User: The target is a calycin-like domain-containing protein from Clostridium.

Target sequence: MKKKAIITVDSSVLNDEEDLIGVVTPGEFYKIDDGFKVEYEETQLSGMEGTKTTIIIREKSFDLIREGTTETKMEFQSNVTTVSMYKTPYGILDVNIHTKKLDINVNENGGSISAIYMLEIGEQPAIKTNLTINIKAD

Starting antibody Fv, with heavy (HC) and light (LC) chains each numbered sequentially: VH: QVQLVQSGAEVKKPGSSVKVSCKASGYTLSKEAVHWVRQAPGQGLEWIGYINPKYGQIEYNQNFKDKATITADESTNTAYMELSSLRSEDTAFYFCARGDLYLFYWGQGTTVTVSS VL: DIQLTQSPSSLSASVGDRVTMSCKSSQSLSFIDFGYDALAWYQQKPGKAPKLLIYWASTLHSGVPSRFSGSGSGTDFTLTISSLQPEDIATYYCHQALLGQTFGGGTKLEIK

A model of the two together, with the target as the first chain:
Amino acid sequence: MKKKAIITVDSSVLNDEEDLIGVVTPGEFYKIDDGFKVEYEETQLSGMEGTKTTIIIREKSFDLIREGTTETKMEFQSNVTTVSMYKTPYGILDVNIHTKKLDINVNENGGSISAIYMLEIGEQPAIKTNLTINIKAD
Amino acid sequence: QVQLVQSGAEVKKPGSSVKVSCKASGYTLSKEAVHWVRQAPGQGLEWIGYINPKYGQIEYNQNFKDKATITADESTNTAYMELSSLRSEDTAFYFCARGDLYLFYWGQGTTVTVSS
Amino acid sequence: DIQLTQSPSSLSASVGDRVTMSCKSSQSLSFIDFGYDALAWYQQKPGKAPKLLIYWASTLHSGVPSRFSGSGSGTDFTLTISSLQPEDIATYYCHQALLGQTFGGGTKLEIK
Repeated sequence: MKKKAIITVDSSVLNDEEDLIGVVTPGEFYKIDDGFKVEYEETQLSGMEGTKTTIIIREKSFDLIREGTTETKMEFQSNVTTVSMYKTPYGILDVNIHTKKLDINVNENGGSISAIYMLEIGEQPAIKTNLTINIKAD
Repeated sequence: QVQLVQSGAEVKKPGSSVKVSCKASGYTLSKEAVHWVRQAPGQGLEWIGYINPKYGQIEYNQNFKDKATITADESTNTAYMELSSLRSEDTAFYFCARGDLYLFYWGQGTTVTVSS
Repeated sequence: DIQLTQSPSSLSASVGDRVTMSCKSSQSLSFIDFGYDALAWYQQKPGKAPKLLIYWASTLHSGVPSRFSGSGSGTDFTLTISSLQPEDIATYYCHQALLGQTFGGGTKLEIK
């Protein structure tokens, strides 16, 4: 049973609330066999118009999937390094994600995800990012 | 110690072509994209294009699609840029640079002079 | 294509001065998947290749003096030199690479 939801996605440098990058968008939220799924369409506000975003939420991991004008699958699991191909209309990047800390508190009524990870693009120096996802289901 | 060493200065006549090389040392060329950047005398920087050998991807600035050809030879760890149908306005410094997003390493530049 | 507009085109200041220069993007450079604004600053001295100073809008590249800093977000970005030194004579370029590849027109900095 798909529920309507308000999805808030924010990212920033850790402990720097002044430089938050975020979107608030309507979407759908529903239970699946081993967790939850969020689906929403990106708009011009996020800079990814023409992209559908899917978030697959499990007990100790989540995947952020983008399809369309941006194509990627970013996988987050505590103390795991994953490699994603990040494709845009302008090129392809190798994105290495090392998840440092992951907190998932999501139930049938929504909830929150918080991830702290190291992001490395190609051979360039790693940066540290905080990503939060809030789900307010109807 | 990552270095990009470019071939030497070239003086060419209008209508000819030139091939500039960019040899990488201290890393394997296929690990990151190699970009080419033009700077006409007294002017700013202008992106020409790049090659990402890992994905076999080549992209060009629209203004250079009919002018520049970018290639790479992984066996010699060298990237190349060929400019065709040279005109006097192609007189410039040409740089190679390495990076997937940001250009952390730059070659020393190659002067190409096109004189009538 | 994204356009980057730098201002002023040239600037003259004295040693020890605080210097600022602007880069404005025709489109937002804020990228939620990365948590940063995707803008870089380069320094180019006459007759030499550019050198990376700052990336991700505000991250100082290794070996760059701490008097350099970057700020701004979205479409408006600033490079600041807190106390100008004689060796800072150069042209400064902003650059973005996630929405194509674009350099700003540059700001030429001279010492009085």

Reply: All structures and outcomes here come from computational prediction, not from experiment.

User: Step 1 is HC Y55V + HC F104V + LC L98I. What happens?

Reply: Predicted binding is weaker, so the starting design remains the reference. HC Val55 still meets target Met85 and Ile92 but lacks the tyrosine hydroxyl that bonded to Asp94. HC Val104 also gives up most of the phenylalanine's contact with target Gln124 and Pro125. Either loss could matter.

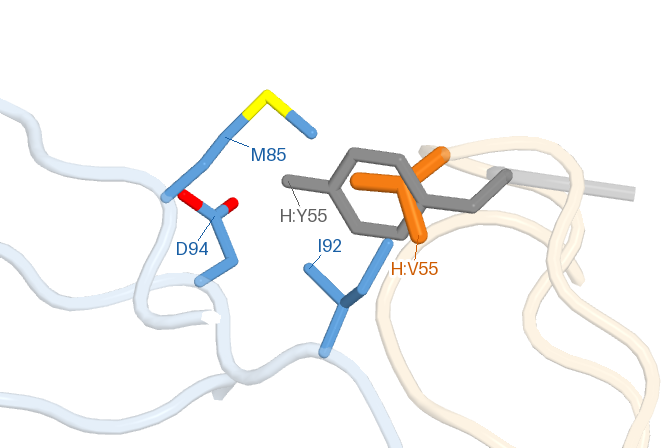
HC Y55V beside target Met85, Ile92 and Asp94, with the old side chain gray, the new one orange and target residues blue. The close-ups each come from a single predicted structure, whose polar contacts are dashed; a bond that most other predictions lack is treated as absent in the text.

User: What about step 2, HC D100N + LC D33F + LC G35A?

Reply: The modelled interaction gets much weaker. In CDR-L1, Asp33 forms a salt bridge with target Arg66 and a hydrogen bond to Tyr86. Phenylalanine can make neither and lies against target Val9, Leu64 and Leu131 instead. Losing that polar anchor is the likeliest cause, though it is not isolated.

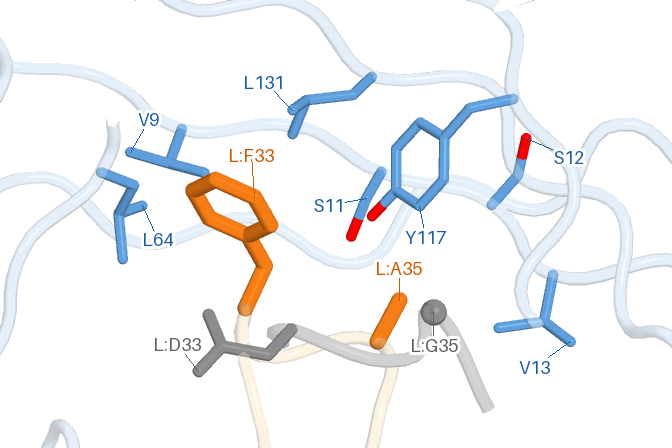
LC D33F + LC G35A near target Val9, Ser11, Ser12 and Leu131.

User: Step 3 tries HC Y50M + HC D100G + LC G35S.

Reply: This is a far poorer predicted binder. LC Ser35 gains a hydrogen bond to target Ser11, but HC Met50 cannot keep tyrosine's bond to the target Tyr90 backbone. CDR-H3 also loses contacts with target Ile121 and Gln124, perhaps because glycine loosens the loop.

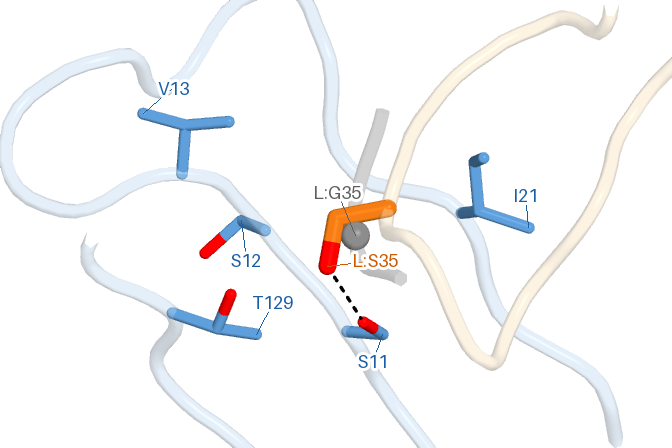
LC G35S with target Ser11, Ser12 and Val13.

User: And step 4, HC R98Y + HC Y102L + LC D33H?

Reply: Predicted binding is much weaker. The complex is too uncertain for its new contacts to be read. Histidine removes the negative charge with which LC Asp33 pairs with target Arg66, but the CDR-H3 substitutions could also be responsible.

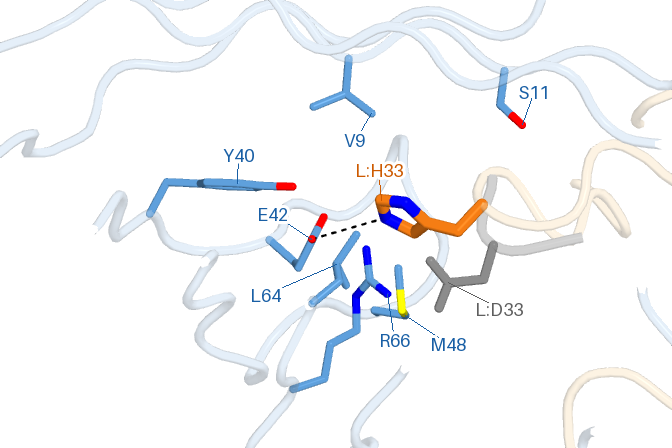
LC D33H near target Tyr40, Glu42 and Arg66.

User: How does step 5 go, with HC Y50W + LC F34I + LC L98I?

Reply: It is predicted to weaken binding. LC Phe34 rests against target Tyr86, Leu119 and Ile121, a hydrophobic patch that the smaller isoleucine only grazes. HC Trp50 also loses the hydrogen bond to the target Tyr90 backbone.

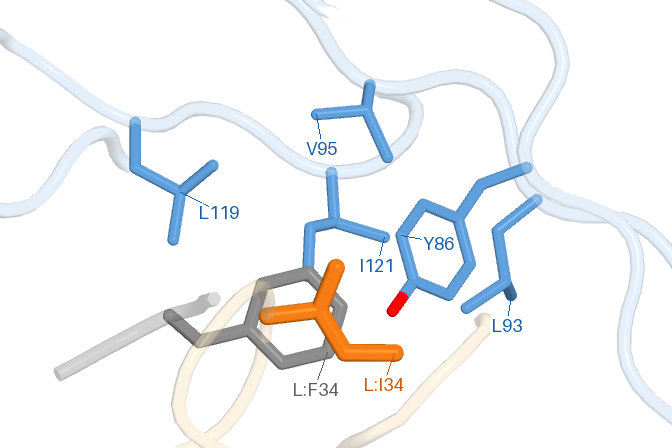
LC F34I facing target Tyr86, Leu119 and Ile121.

User: Step 6 is HC N52M + LC F34W + LC G35K.

Reply: The modelled interaction becomes far weaker, and the antibody shifts on the target. LC Trp34 reaches target Leu93 but leaves Leu119, LC Lys35 meets Val13, and HC Lys31 and Glu32 lose their hold on Glu123. Added bulk in CDR-L1 may force the move.

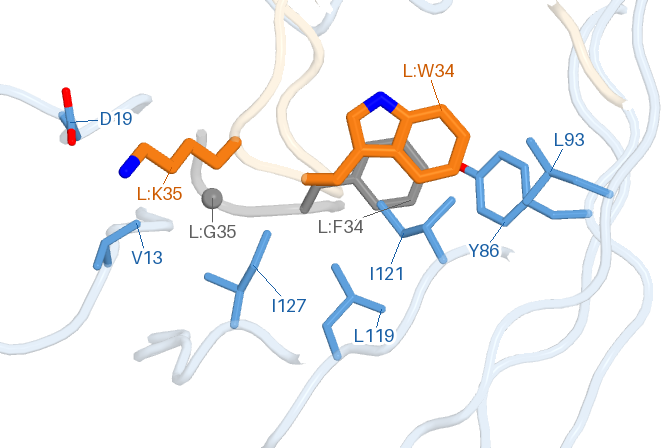
LC F34W + LC G35K among target Val13, Tyr86, Leu93 and Ile121.

User: What does step 7 do, with HC E32Y + HC Q57H + LC F31H?

Reply: Predicted binding is stronger, and this design becomes the reference. LC His31 settles against the target's Gly47 and Met48 loop, where phenylalanine had little contact. HC Tyr32 replaces an acid beside target Glu123, plausibly easing repulsion, and HC Arg98 now forms a salt bridge with that glutamate. HC His57 trades a backbone hydrogen bond for packing against target Gly91 and Ile92. The credit cannot be divided among them.

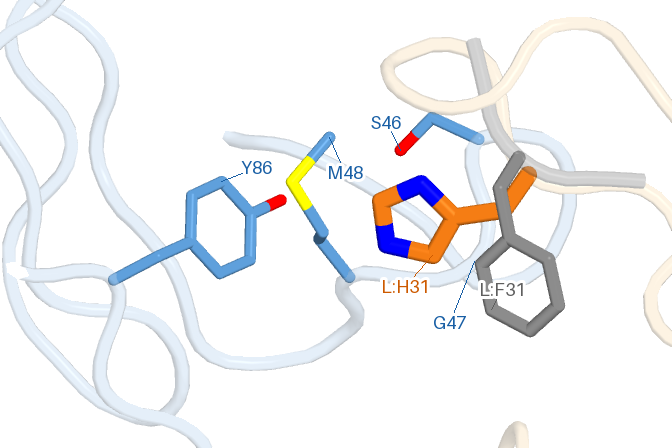
LC F31H beside target Ser46, Gly47 and Met48.

User: Step 8 applies HC Y32T + HC E59K + HC D100H to that design.

Reply: The result is a poorer predicted binder. HC Thr32 appears too short to reach target Glu123. HC His100 removes a like-charge pairing with that residue but also loses aspartate's hydrogen bond to its backbone. Any benefit from the charge changes evidently falls short.

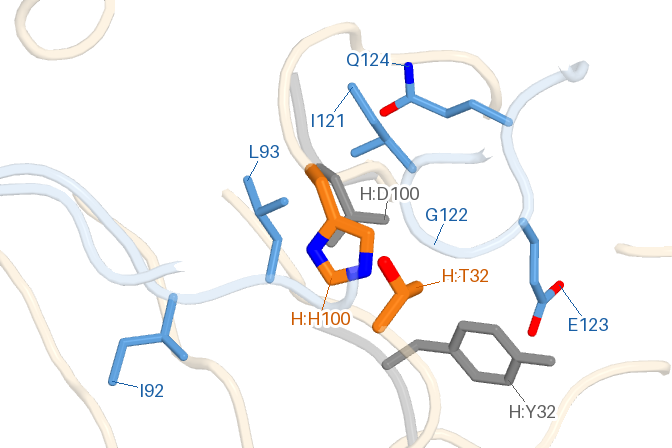
HC D100H + HC Y32T around target Ile121, Glu123 and Gln124.

User: What about step 9, HC Y102F + LC I32L + LC G35A?

Reply: The modelled interaction gets stronger, making this the reference. LC Leu32 keeps isoleucine's backbone hydrogen bonds to target Ser11 and Ser46 and extends its packing to Ser11 and Val23. LC Ala35 sets a methyl against target Ser11 and Ser12, while HC Phe102 draws away from Gln124. A closer CDR-L1 fit probably helps, although G35A was also part of the much weaker prediction in step 2.

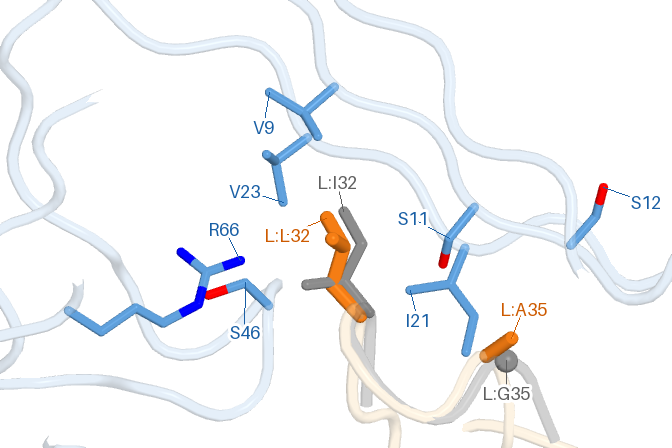
LC I32L + LC G35A with target Val9, Ser11, Ser12, Val23 and Ser46.

User: Step 10 tries LC A35G + LC Y36R + LC L99K.

Reply: Predicted binding is about the same, so the reference stays. LC Gly35 gives up the close fit to target Ser11 and Ser12. LC Arg36 meets target Val13 and Ile127 as tyrosine did, and LC Lys99 lies against Tyr90 rather than Pro89. Their long hydrocarbon stems may supply enough packing, or gains and losses may cancel.

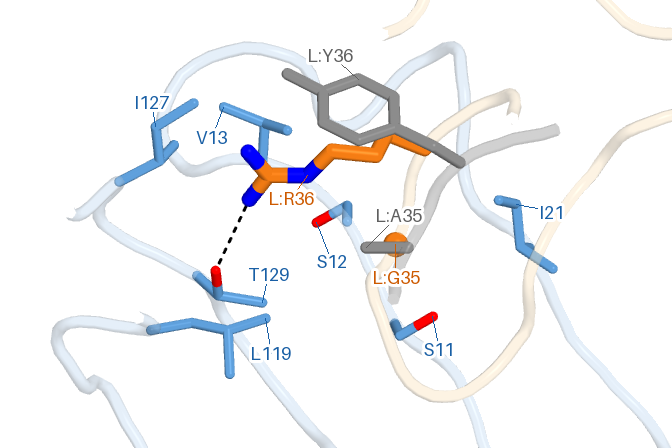
LC A35G + LC Y36R near target Ser11, Ser12, Val13 and Ile127.

User: And step 11, HC D100Y + LC S30R + LC L98Y?

Reply: These substitutions are predicted to weaken binding. LC Arg30 gains a salt bridge with target Asp19, and LC Tyr98 bonds to the Gly47 backbone. However, HC Tyr100 exchanges aspartate's hydrogen bonds to target Glu123 and Gln124 for contact with Leu93 and Ile121, which may cost more than the new bonds return.

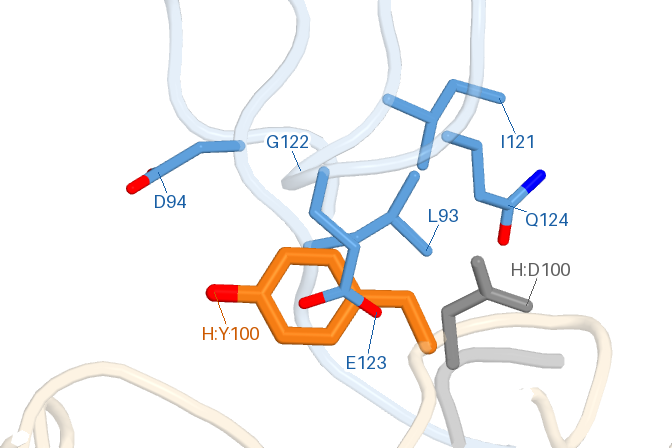
HC D100Y beside target Leu93, Ile121, Glu123 and Gln124.

User: Step 12 is HC R98H + HC F104S + LC L99M.

Reply: The design is a poorer predicted binder. HC His98 offers target Glu123 a hydrogen bond in place of arginine's salt bridge, and HC Ser104 scarcely reaches Glu123 or Gln124. Those losses probably outweigh the contact LC Met99 adds with target Tyr90.

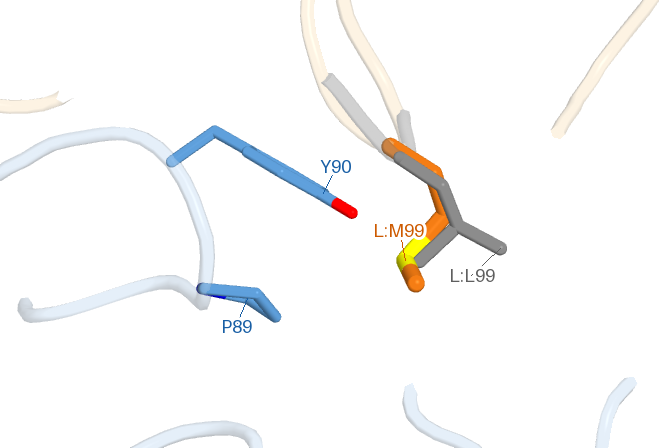
LC L99M next to target Pro89 and Tyr90.

User: How about step 13, HC Y55R + HC G99K + LC S30D?

Reply: Predicted binding is far weaker. HC Arg55 stays against target Met85 and Ile92 but loses the bond to Asp94 and forms no salt bridge in return. HC Lys99 finds no lasting partner, and LC Asp30 meets target Ile21 as serine did. The contacts do not fully explain so large a drop, though replacing glycine may strain CDR-H3.

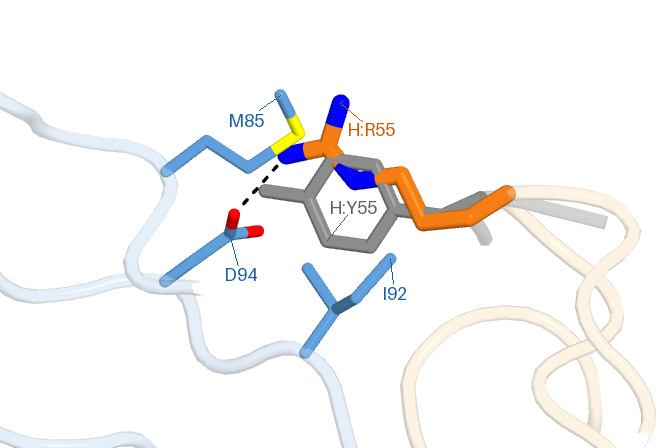
HC Y55R with target Met85, Ile92 and Asp94.

User: Step 14 tries HC Y50W + LC S28A + LC L99V.

Reply: The modelled interaction gets weaker. HC Trp50 spreads across target Tyr90, Gly91 and Ile92, moving its hydrogen bond from the Ile92 backbone to that of Tyr90. LC Val99 meets target Tyr90 instead of Pro89, and LC position 28 has no stable contact either way. These changes leave the decline unexplained.

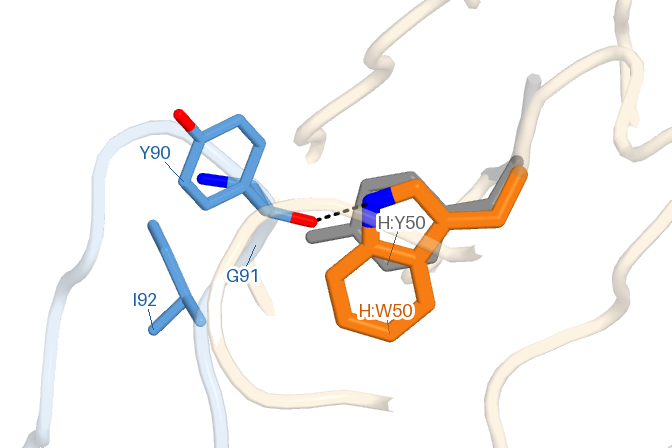
HC Y50W against target Tyr90, Gly91 and Ile92.

User: Which design is best overall?

Reply: The one from step 9, carrying HC E32Y + HC Q57H + HC Y102F + LC F31H + LC I32L + LC G35A. It is a far better predicted binder than the start, with a confidently modelled interface.

Final sequence: VH: QVQLVQSGAEVKKPGSSVKVSCKASGYTLSKYAVHWVRQAPGQGLEWIGYINPKYGHIEYNQNFKDKATITADESTNTAYMELSSLRSEDTAFYFCARGDLFLFYWGQGTTVTVSS VL: DIQLTQSPSSLSASVGDRVTMSCKSSQSLSHLDFAYDALAWYQQKPGKAPKLLIYWASTLHSGVPSRFSGSGSGTDFTLTISSLQPEDIATYYCHQALLGQTFGGGTKLEIK

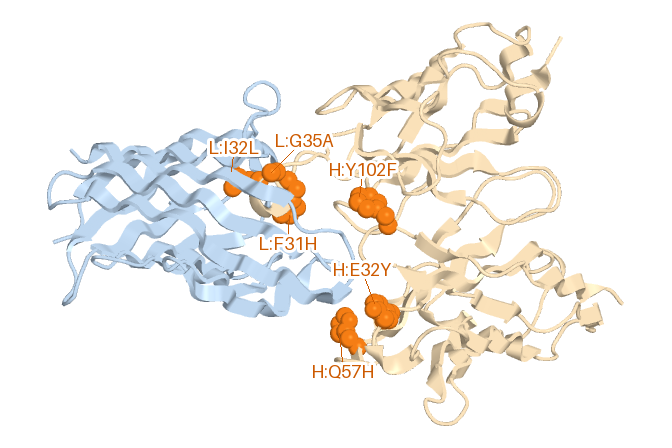
The final complex, with the target pale blue, the binder pale orange and side chains that differ from the start as orange spheres.

User: What does this target want from a binder?

Reply: Every step combines substitutions, so individual preferences are inferences. In CDR-L1, the predictions favor Asp33 for target Arg66 and Tyr86, Phe34 for Tyr86 and Ile121, Leu32 for the hydrophobic surface of Val9, Ile21 and Val23, and His31 beside Met48. Alanine or glycine suits LC position 35, while LC positions 36 and 99 seem more tolerant.

On the HC, they favor Tyr50 and Tyr55, which combine packing with hydrogen bonds to the target's Ile92 backbone and Asp94. Around target Glu123 and Gln124, they favor HC Arg98 for charge pairing, Asp100 for hydrogen bonds, and aromatic rings at HC positions 32 and 104.

They argue against removing the acid at LC 33 or HC 100, resizing LC Phe34, replacing either CDR-H2 tyrosine at 50 or 55, shrinking HC Phe104, or putting lysine at LC 35 or HC 99.